The target is the toxin MazF from Streptococcus.

Target sequence: MNDIEVYSVLVSCINYADGTGSKIRPAVVVKFNNEVIRTYRLTTKYENKSDYIKSQYLEVIDWAKANLKRRSWIDTIQYYDLENKGFNIKIIGKLSDRDIERLKDFLKGRGL

Starting minibinder sequence: MDFPALFKRSPKAFLREAKSLVEANPDDAIGYAQLAQRLFREAGDERLSRIALRVIERLDEDEPEEDAKRVVALFERLEREV

Modelled complex:
Amino acid sequence: MNDIEVYSVLVSCINYADGTGSKIRPAVVVKFNNEVIRTYRLTTKYENKSDYIKSQYLEVIDWAKANLKRRSWIDTIQYYDLENKGFNIKIIGKLSDRDIERLKDFLKGRGL
Amino acid sequence: MDFPALFKRSPKAFLREAKSLVEANPDDAIGYAQLAQRLFREAGDERLSRIALRVIERLDEDEPEEDAKRVVALFERLEREV
């Protein structure tokens, strides 16, 4: 956990707010401090989205180097903050240098 | 501040779009629900942002048919409160 970096790829187990279960979700770290980790979600669901929604997704070209299982996209529509207290967070990798630069440019071009 | 108004930026408009897509294109419905959540967060409405997150989580399940009833109920709750 303390080896987190900006652009780390993590998985987290997030409890549903209604208490009915939990889900493991991969995400990219974009900012953090001692208490909070800010992430964008990673997803494999892209093909069926409208052009407007797709325009807010960035493909991870080097997904295997980031230790993802298959072709994935960064969903930049909304960030999600996680507590930096080890709520089942595991760092699994980091974006490649070229994907880091692509993400930086993508966010800058969108005013994020 | 002169952002083109390709979509009317309102949580209700985004939720209506997401709700209309739940059965036909749940993958796209997620995006519109996230846009509504973003607006709730920008307005400081943590309660509505949390409900929108529940919708997003249910749409992102591997078993969408079983969750469809829950998702519709959450949309109806959001619509009443927006």
């Amino acid at each position: 956990m303390n080896d987190i970096e900006v652009y780390s790829v993590l998985v987290s187990c997030i409890n549903y707010a209604d208490g009915t279960g939990s889900k493991i979700r991969p995400a990219v770290v974009v900012k953090f401090n001692n208490e909070v980790i800010r992430t964008y979600r990673l997803t494999t669901k892209y093909e069926n989205k409208s052009d407007y929604i797709k325009s807010q997704y960035l493909e991870v070209i080097d997904w295997a180097k980031a230790n993802l299982k298959r072709r994935s996209w960064i969903d930049t529509i909304q960030y999600y903050d996680l507590e930096n207290k080890g709520f089942n967070i595991k760092i699994i990798g980091k974006l490649s240098d070229r994907d880091i630069e692509r993400l930086k440019d993508f966010l800058k071009g969108r005013g994020l | 501040m002169d952002f083109p108004a390709l979509f009317k930026r309102s949580p209700k408009a985004f939720l209506r779009e997401a709700k209309s897509l739940v059965e036909a294109n749940p993958d796209d419905a997620i995006g519109y629900a996230q846009l509504a959540q973003r607006l709730f967060r920008e307005a400081g409405d943590e309660r509505l942002s949390r409900i929108a997150l529940r919708v997003i989580e249910r749409l992102d399940e591997d078993e969408p048919e079983e969750d469809a009833k829950r998702v519709v109920a959450l949309f109806e709750r959001l619509e009443r409160e927006v």

All structures and changes in binding described here are computational predictions, not measurements.

## N25D and R54A

The first mutant combines N25D, in a binder loop, with R54A, in helix 4, and underperforms the starting design by a wide margin in silico. Originally, N25 hydrogen-bonds to the backbone of target N48, and R54 rests against target A17. The mutant cannot be placed reliably on the target, and neither mutation can be singled out as the cause. The starting design remains the current lead.

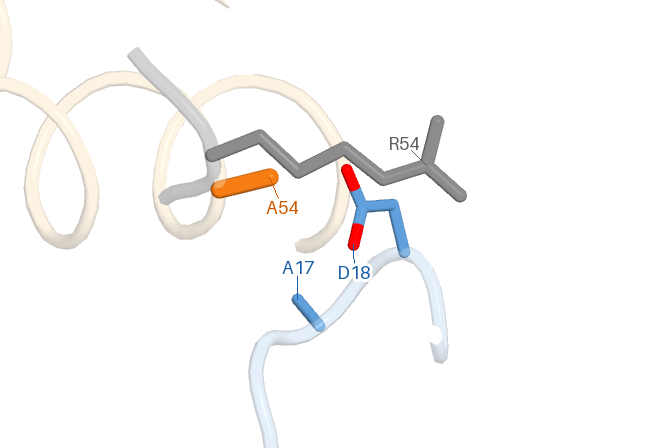
R54A beside target A17 and D18, with the old side chain in gray, the new one in orange and target residues in blue. Dashes in these pictures mark polar contacts in a single prediction; some don't hold up in repeat predictions, and the text doesn't count them.

## L35Q

L35Q, in helix 3, leaves the modelled interaction essentially unchanged. Glutamine keeps leucine's contacts with target Y52 and I77 and adds hydrogen bonds to target Y52 and Q56. Losses elsewhere, including the hydrogen bond from binder D28 to target S50, may offset the gains. The mutation is not kept.

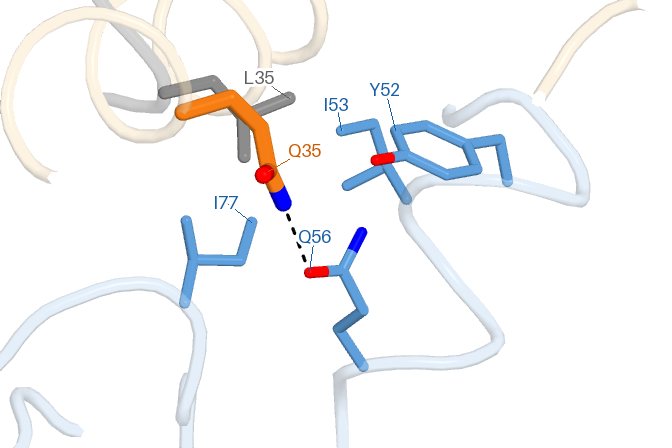
L35Q with target Y52, I53, Q56 and I77.

## D60N

With the loop mutation D60N, the modelled interaction gets weaker. D60 forms salt bridges with a basic cluster on the target, comprising K23, R25, R41 and K45, whereas asparagine merely lies against R25. Because the two side chains are similar in size, the lost negative charge is the likely cause. The current lead stands.

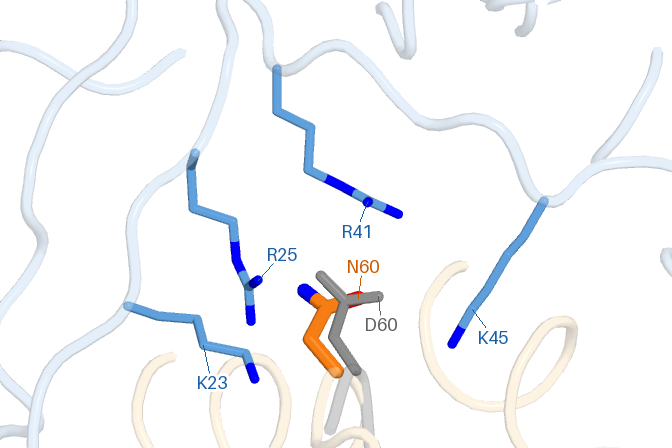
D60N among target K23, R25, R41 and K45.

## L35Q and R58Q

Pairing L35Q with R58Q, in helix 4, gives a mutant that underperforms the current lead in silico. Q35 still touches target Y52 and I77, but position 58 gives up its salt bridge to target D18 and finds no lasting replacement. Since L35Q alone is neutral, the result points to R58Q or to the combination, without showing that the salt bridge itself is required. Both mutations are dropped.

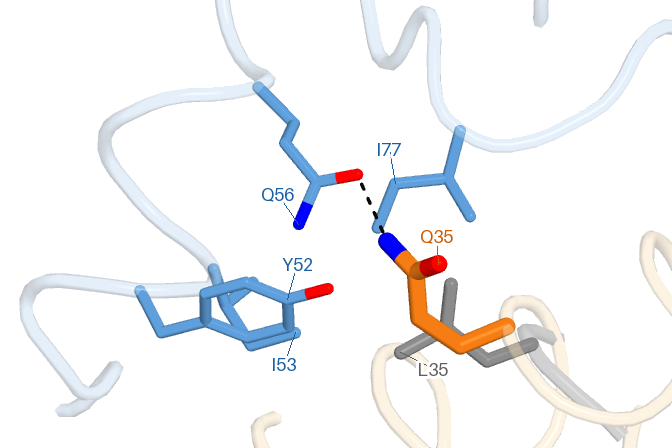
The L35Q mutation of this pair, with target Y52, I53, Q56 and I77.

## D60Q

D60Q weakens the modelled interaction and is discarded. Glutamine only grazes target R25 and R41, and the loop's salt bridges from this position disappear. Both neutral amides thus fall short of aspartate, which supports the inference that the basic cluster favors a negative charge.

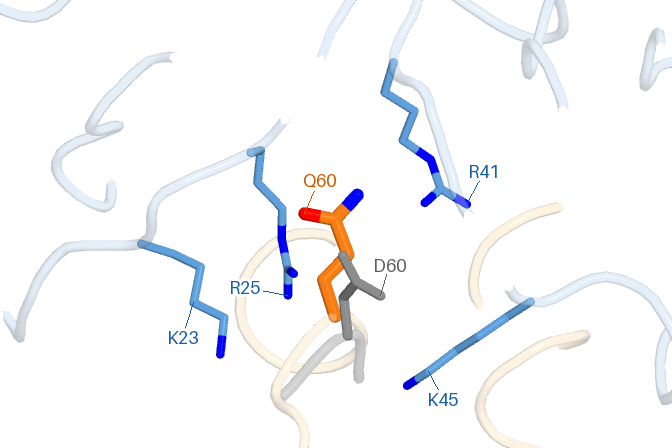
D60Q among target K23, R25, R41 and K45.

## D28R

The helix 3 mutant D28R greatly underperforms the current lead in silico and is set aside. D28 sits against target K49 and S50 and hydrogen-bonds to S50, including its backbone. With arginine, no dependable binding arrangement emerges. A long, positive side chain plausibly cannot accept those hydrogen bonds and may be repelled by target K49.

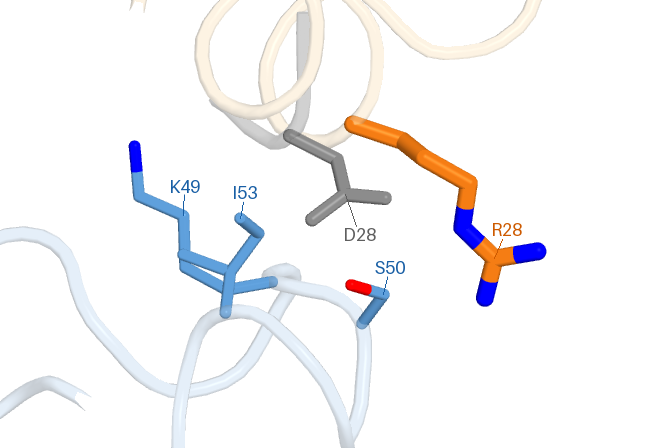
D28R near target K49, S50 and I53.

## D27V and R54Y

When D27V in helix 3 accompanies R54Y in helix 4, the modelled interaction gets weaker. In the current lead, D27 contacts target K45 and makes a backbone hydrogen bond to target K49, while R54 touches target A17. Removing an acid near these lysines could be unfavorable, but the mutant's placement is uncertain and the two effects cannot be separated. Neither mutation is retained.

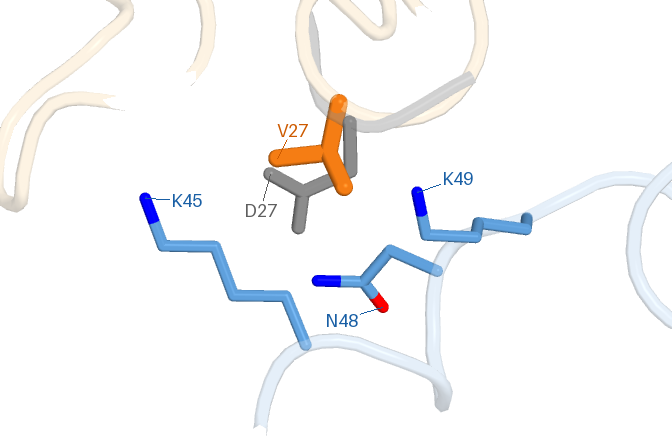
D27V near target K45, N48 and K49.

## R54N

R54N performs on a par with the current lead in silico. This helix 4 position exchanges its contact with target A17 for packing and a hydrogen bond with target D18, while binder D60 loses its salt bridge to target K45. Arginine appears dispensable here, but asparagine offers no net advantage and is not adopted.

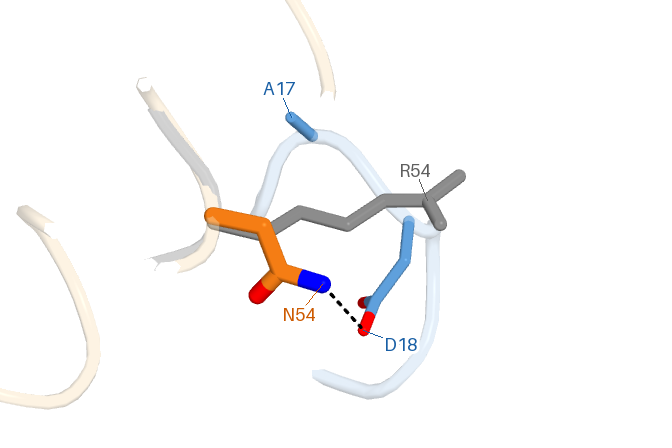
R54N beside target A17 and D18.

## E57Q

The modelled interaction holds steady with E57Q, also in helix 4. Glutamine lies against target Y16 just as glutamate does, suggesting that this contact does not depend on charge. The current lead keeps E57.

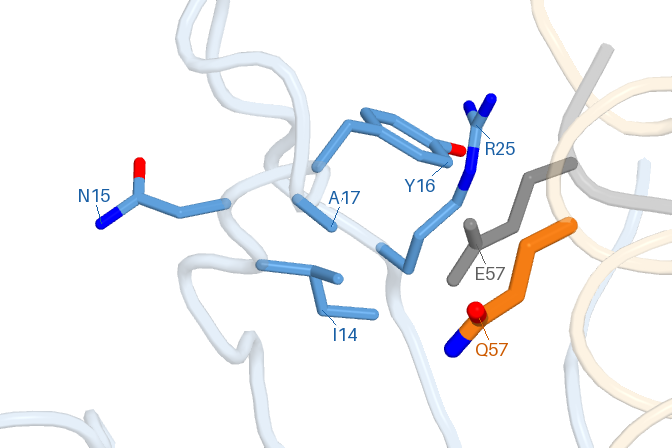
E57Q with target I14, N15, Y16, A17 and R25.

## Q34N

Q34N, in helix 3, outperforms the current lead in silico. Glutamine hydrogen-bonds to target D75 and Y80 and touches I77. The shorter asparagine gives up the D75 bond, keeps the other interactions and also contacts target Q78. Nearby, binder Q37 switches its hydrogen bond from target Y80 to Q78, and binder L53 loses its packing against Y80. Binder D27 also gains a hydrogen bond to target N48. The shorter amide may let the helix settle more favorably, and Q34N is carried forward.

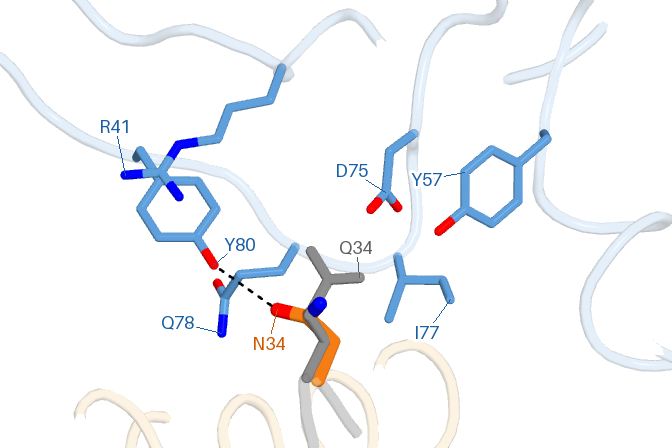
Q34N with target R41, Y57, D75, I77, Q78 and Y80.

## I56V

Trimming helix 4 with I56V makes no appreciable difference to the modelled interaction. Both side chains only brush target Y80, so the missing methyl group probably contributes little to this interface. The Q34N mutant remains the current lead.

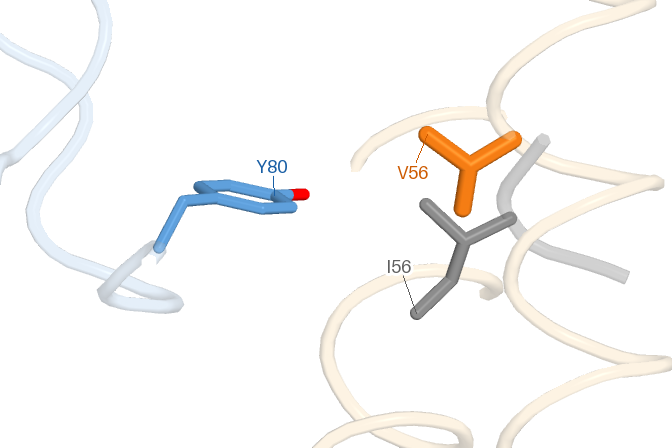
I56V beside target Y80.

## Q37N and L53Q

The modelled interaction gets stronger when Q37N in helix 3 is combined with L53Q in helix 4. Position 37 loses its hydrogen bond to target Q78, while Q53 packs against and hydrogen-bonds to target Y80, which leucine scarcely reaches. Binder E57 also gains a salt bridge to target R41. Renewed engagement of the tyrosine is a plausible explanation, although neither mutation is tested alone. Both enter the current lead.

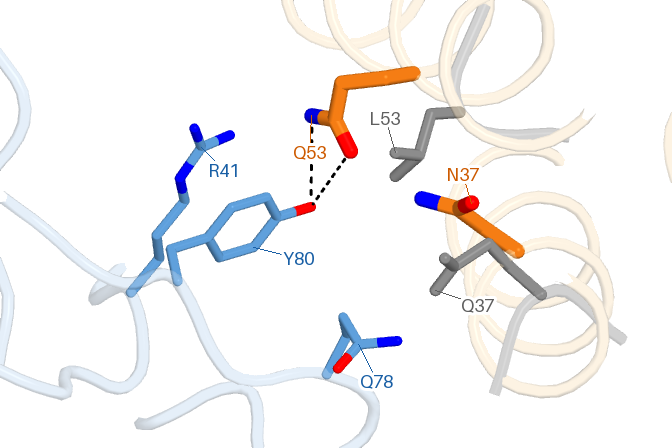
L53Q and Q37N with target R41, Q78 and Y80.

## L35A and R38E

The helix 3 double mutant L35A with R38E underperforms heavily in silico and is not kept. In the current lead, L35 nestles against target Y52 and I77, and R38 hydrogen-bonds to the I77 backbone despite lying near the positive target R110. Glutamate might relieve that repulsion, but its side chain cannot donate the hydrogen bond, and alanine offers less packing surface. Either loss could matter, as the mutant yields no trustworthy complex to inspect.

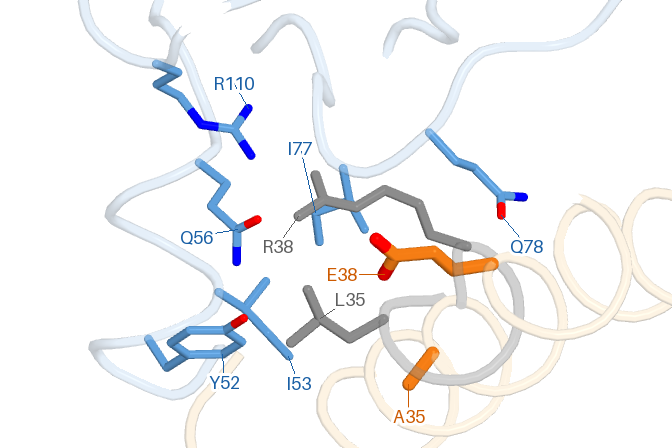
R38E and L35A with target Y52, I53, Q56, I77, Q78 and R110.

## R58V

With R58V in helix 4, the modelled interaction gets much stronger. The salt bridge to target D18 disappears, valine makes only glancing contact with target R25, and the binder shifts on the target. Binder D27, D28 and I30 gain packing against target N48, I53 and R41, respectively, while some contacts lapse, including that of binder L35 with target I77.

Valine's own contacts do not explain the gain. Nor does simply removing arginine, since the earlier mutant containing R58Q underperforms. The small, branched side chain may instead favor the new seating. R58V is carried forward.

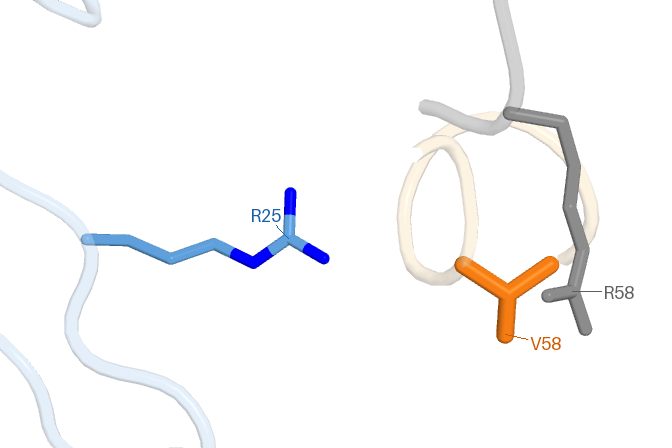
R58V near target R25, with the previous binder superimposed on the new pose.

## G31Y

G31Y, in helix 3, makes the modelled interaction much weaker. Glycine hardly contacts target I53 and I77, whereas tyrosine presses against target Y52, I53, Q56 and I77 and hydrogen-bonds to Q56. However, binder D28 and Y32 lose packing against target S50 and Y52, respectively, and binder N34 loses a hydrogen bond to target D75 that is present in the current lead. The bulky ring probably displaces its neighbors from the surface. Glycine stays.

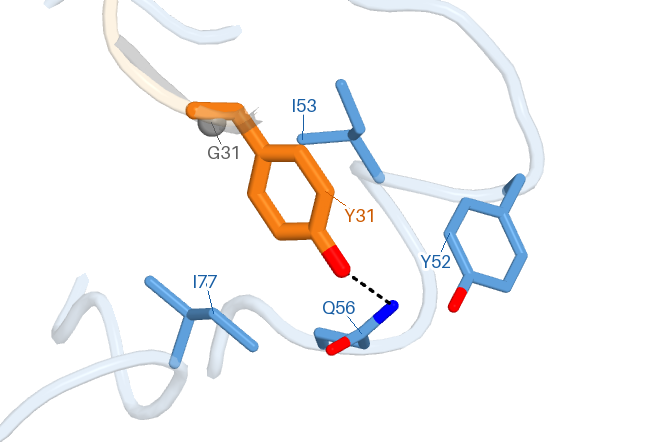
G31Y with target Y52, I53, Q56 and I77.

## D62N

The loop mutant D62N roughly matches the current lead in silico and is not adopted. A salt bridge to target K45 becomes a hydrogen bond to the same lysine, which suggests that a neutral polar partner suffices at this position.

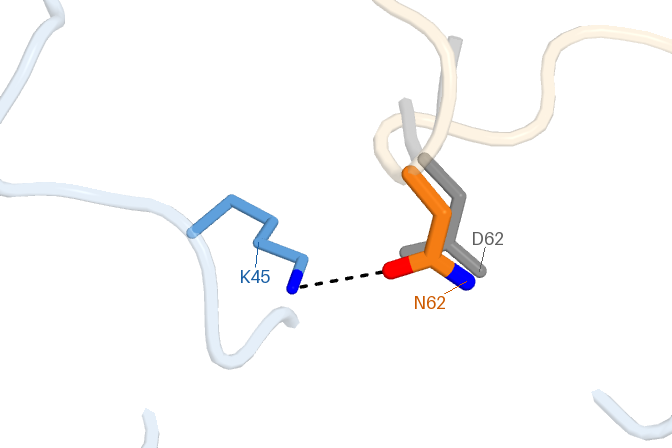
D62N beside target K45.

## Final design

The best design carries Q34N, Q37N, L53Q and R58V. It far outperforms the starting design in silico, and its interface is predicted with confidence.

Final sequence: MDFPALFKRSPKAFLREAKSLVEANPDDAIGYANLANRLFREAGDERLSRIAQRVIEVLDEDEPEEDAKRVVALFERLEREV

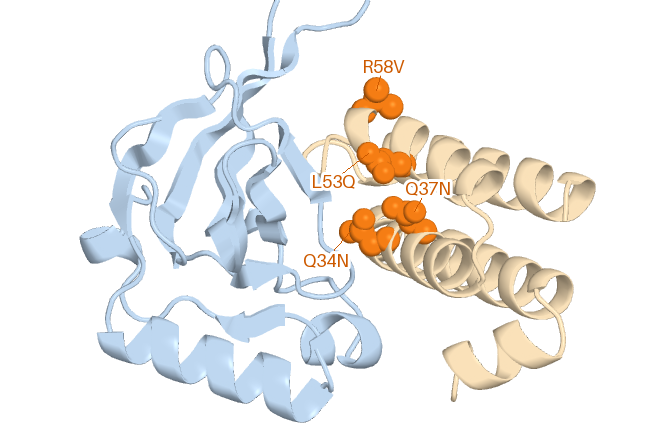
The final complex, with the target in pale blue, the binder in pale orange and side chains that differ from the start as orange spheres.

## What the predictions favor

The predictions favor a binder whose helix 3 lies close against the target. D28 supplies hydrogen-bond acceptors for target S50, Y32 and L35 cover the surface around target Y52 and I53, and G31 appears to leave the room this requires. Glutamine is tolerated at binder position 35. Around target D75 to Y80, amide side chains are favored: asparagine at binder position 34, and N37 with Q53 as a pair.

The target's basic cluster is met by the binder's acidic loop, D60 to D62. Charge appears important at position 60, as tested before the binder shifts, but optional at 62. In helix 4, valine is favored at 58, apparently through an indirect effect on placement, while R54N, I56V and E57Q make little difference.

The predictions argue against a bulky side chain at binder position 31, arginine at 28 and neutral amides at 60. They also disfavor the pairs N25D/R54A, D27V/R54Y, L35Q/R58Q and L35A/R38E. Extra contacts from a single side chain are best avoided when they cost the surrounding helix its fit.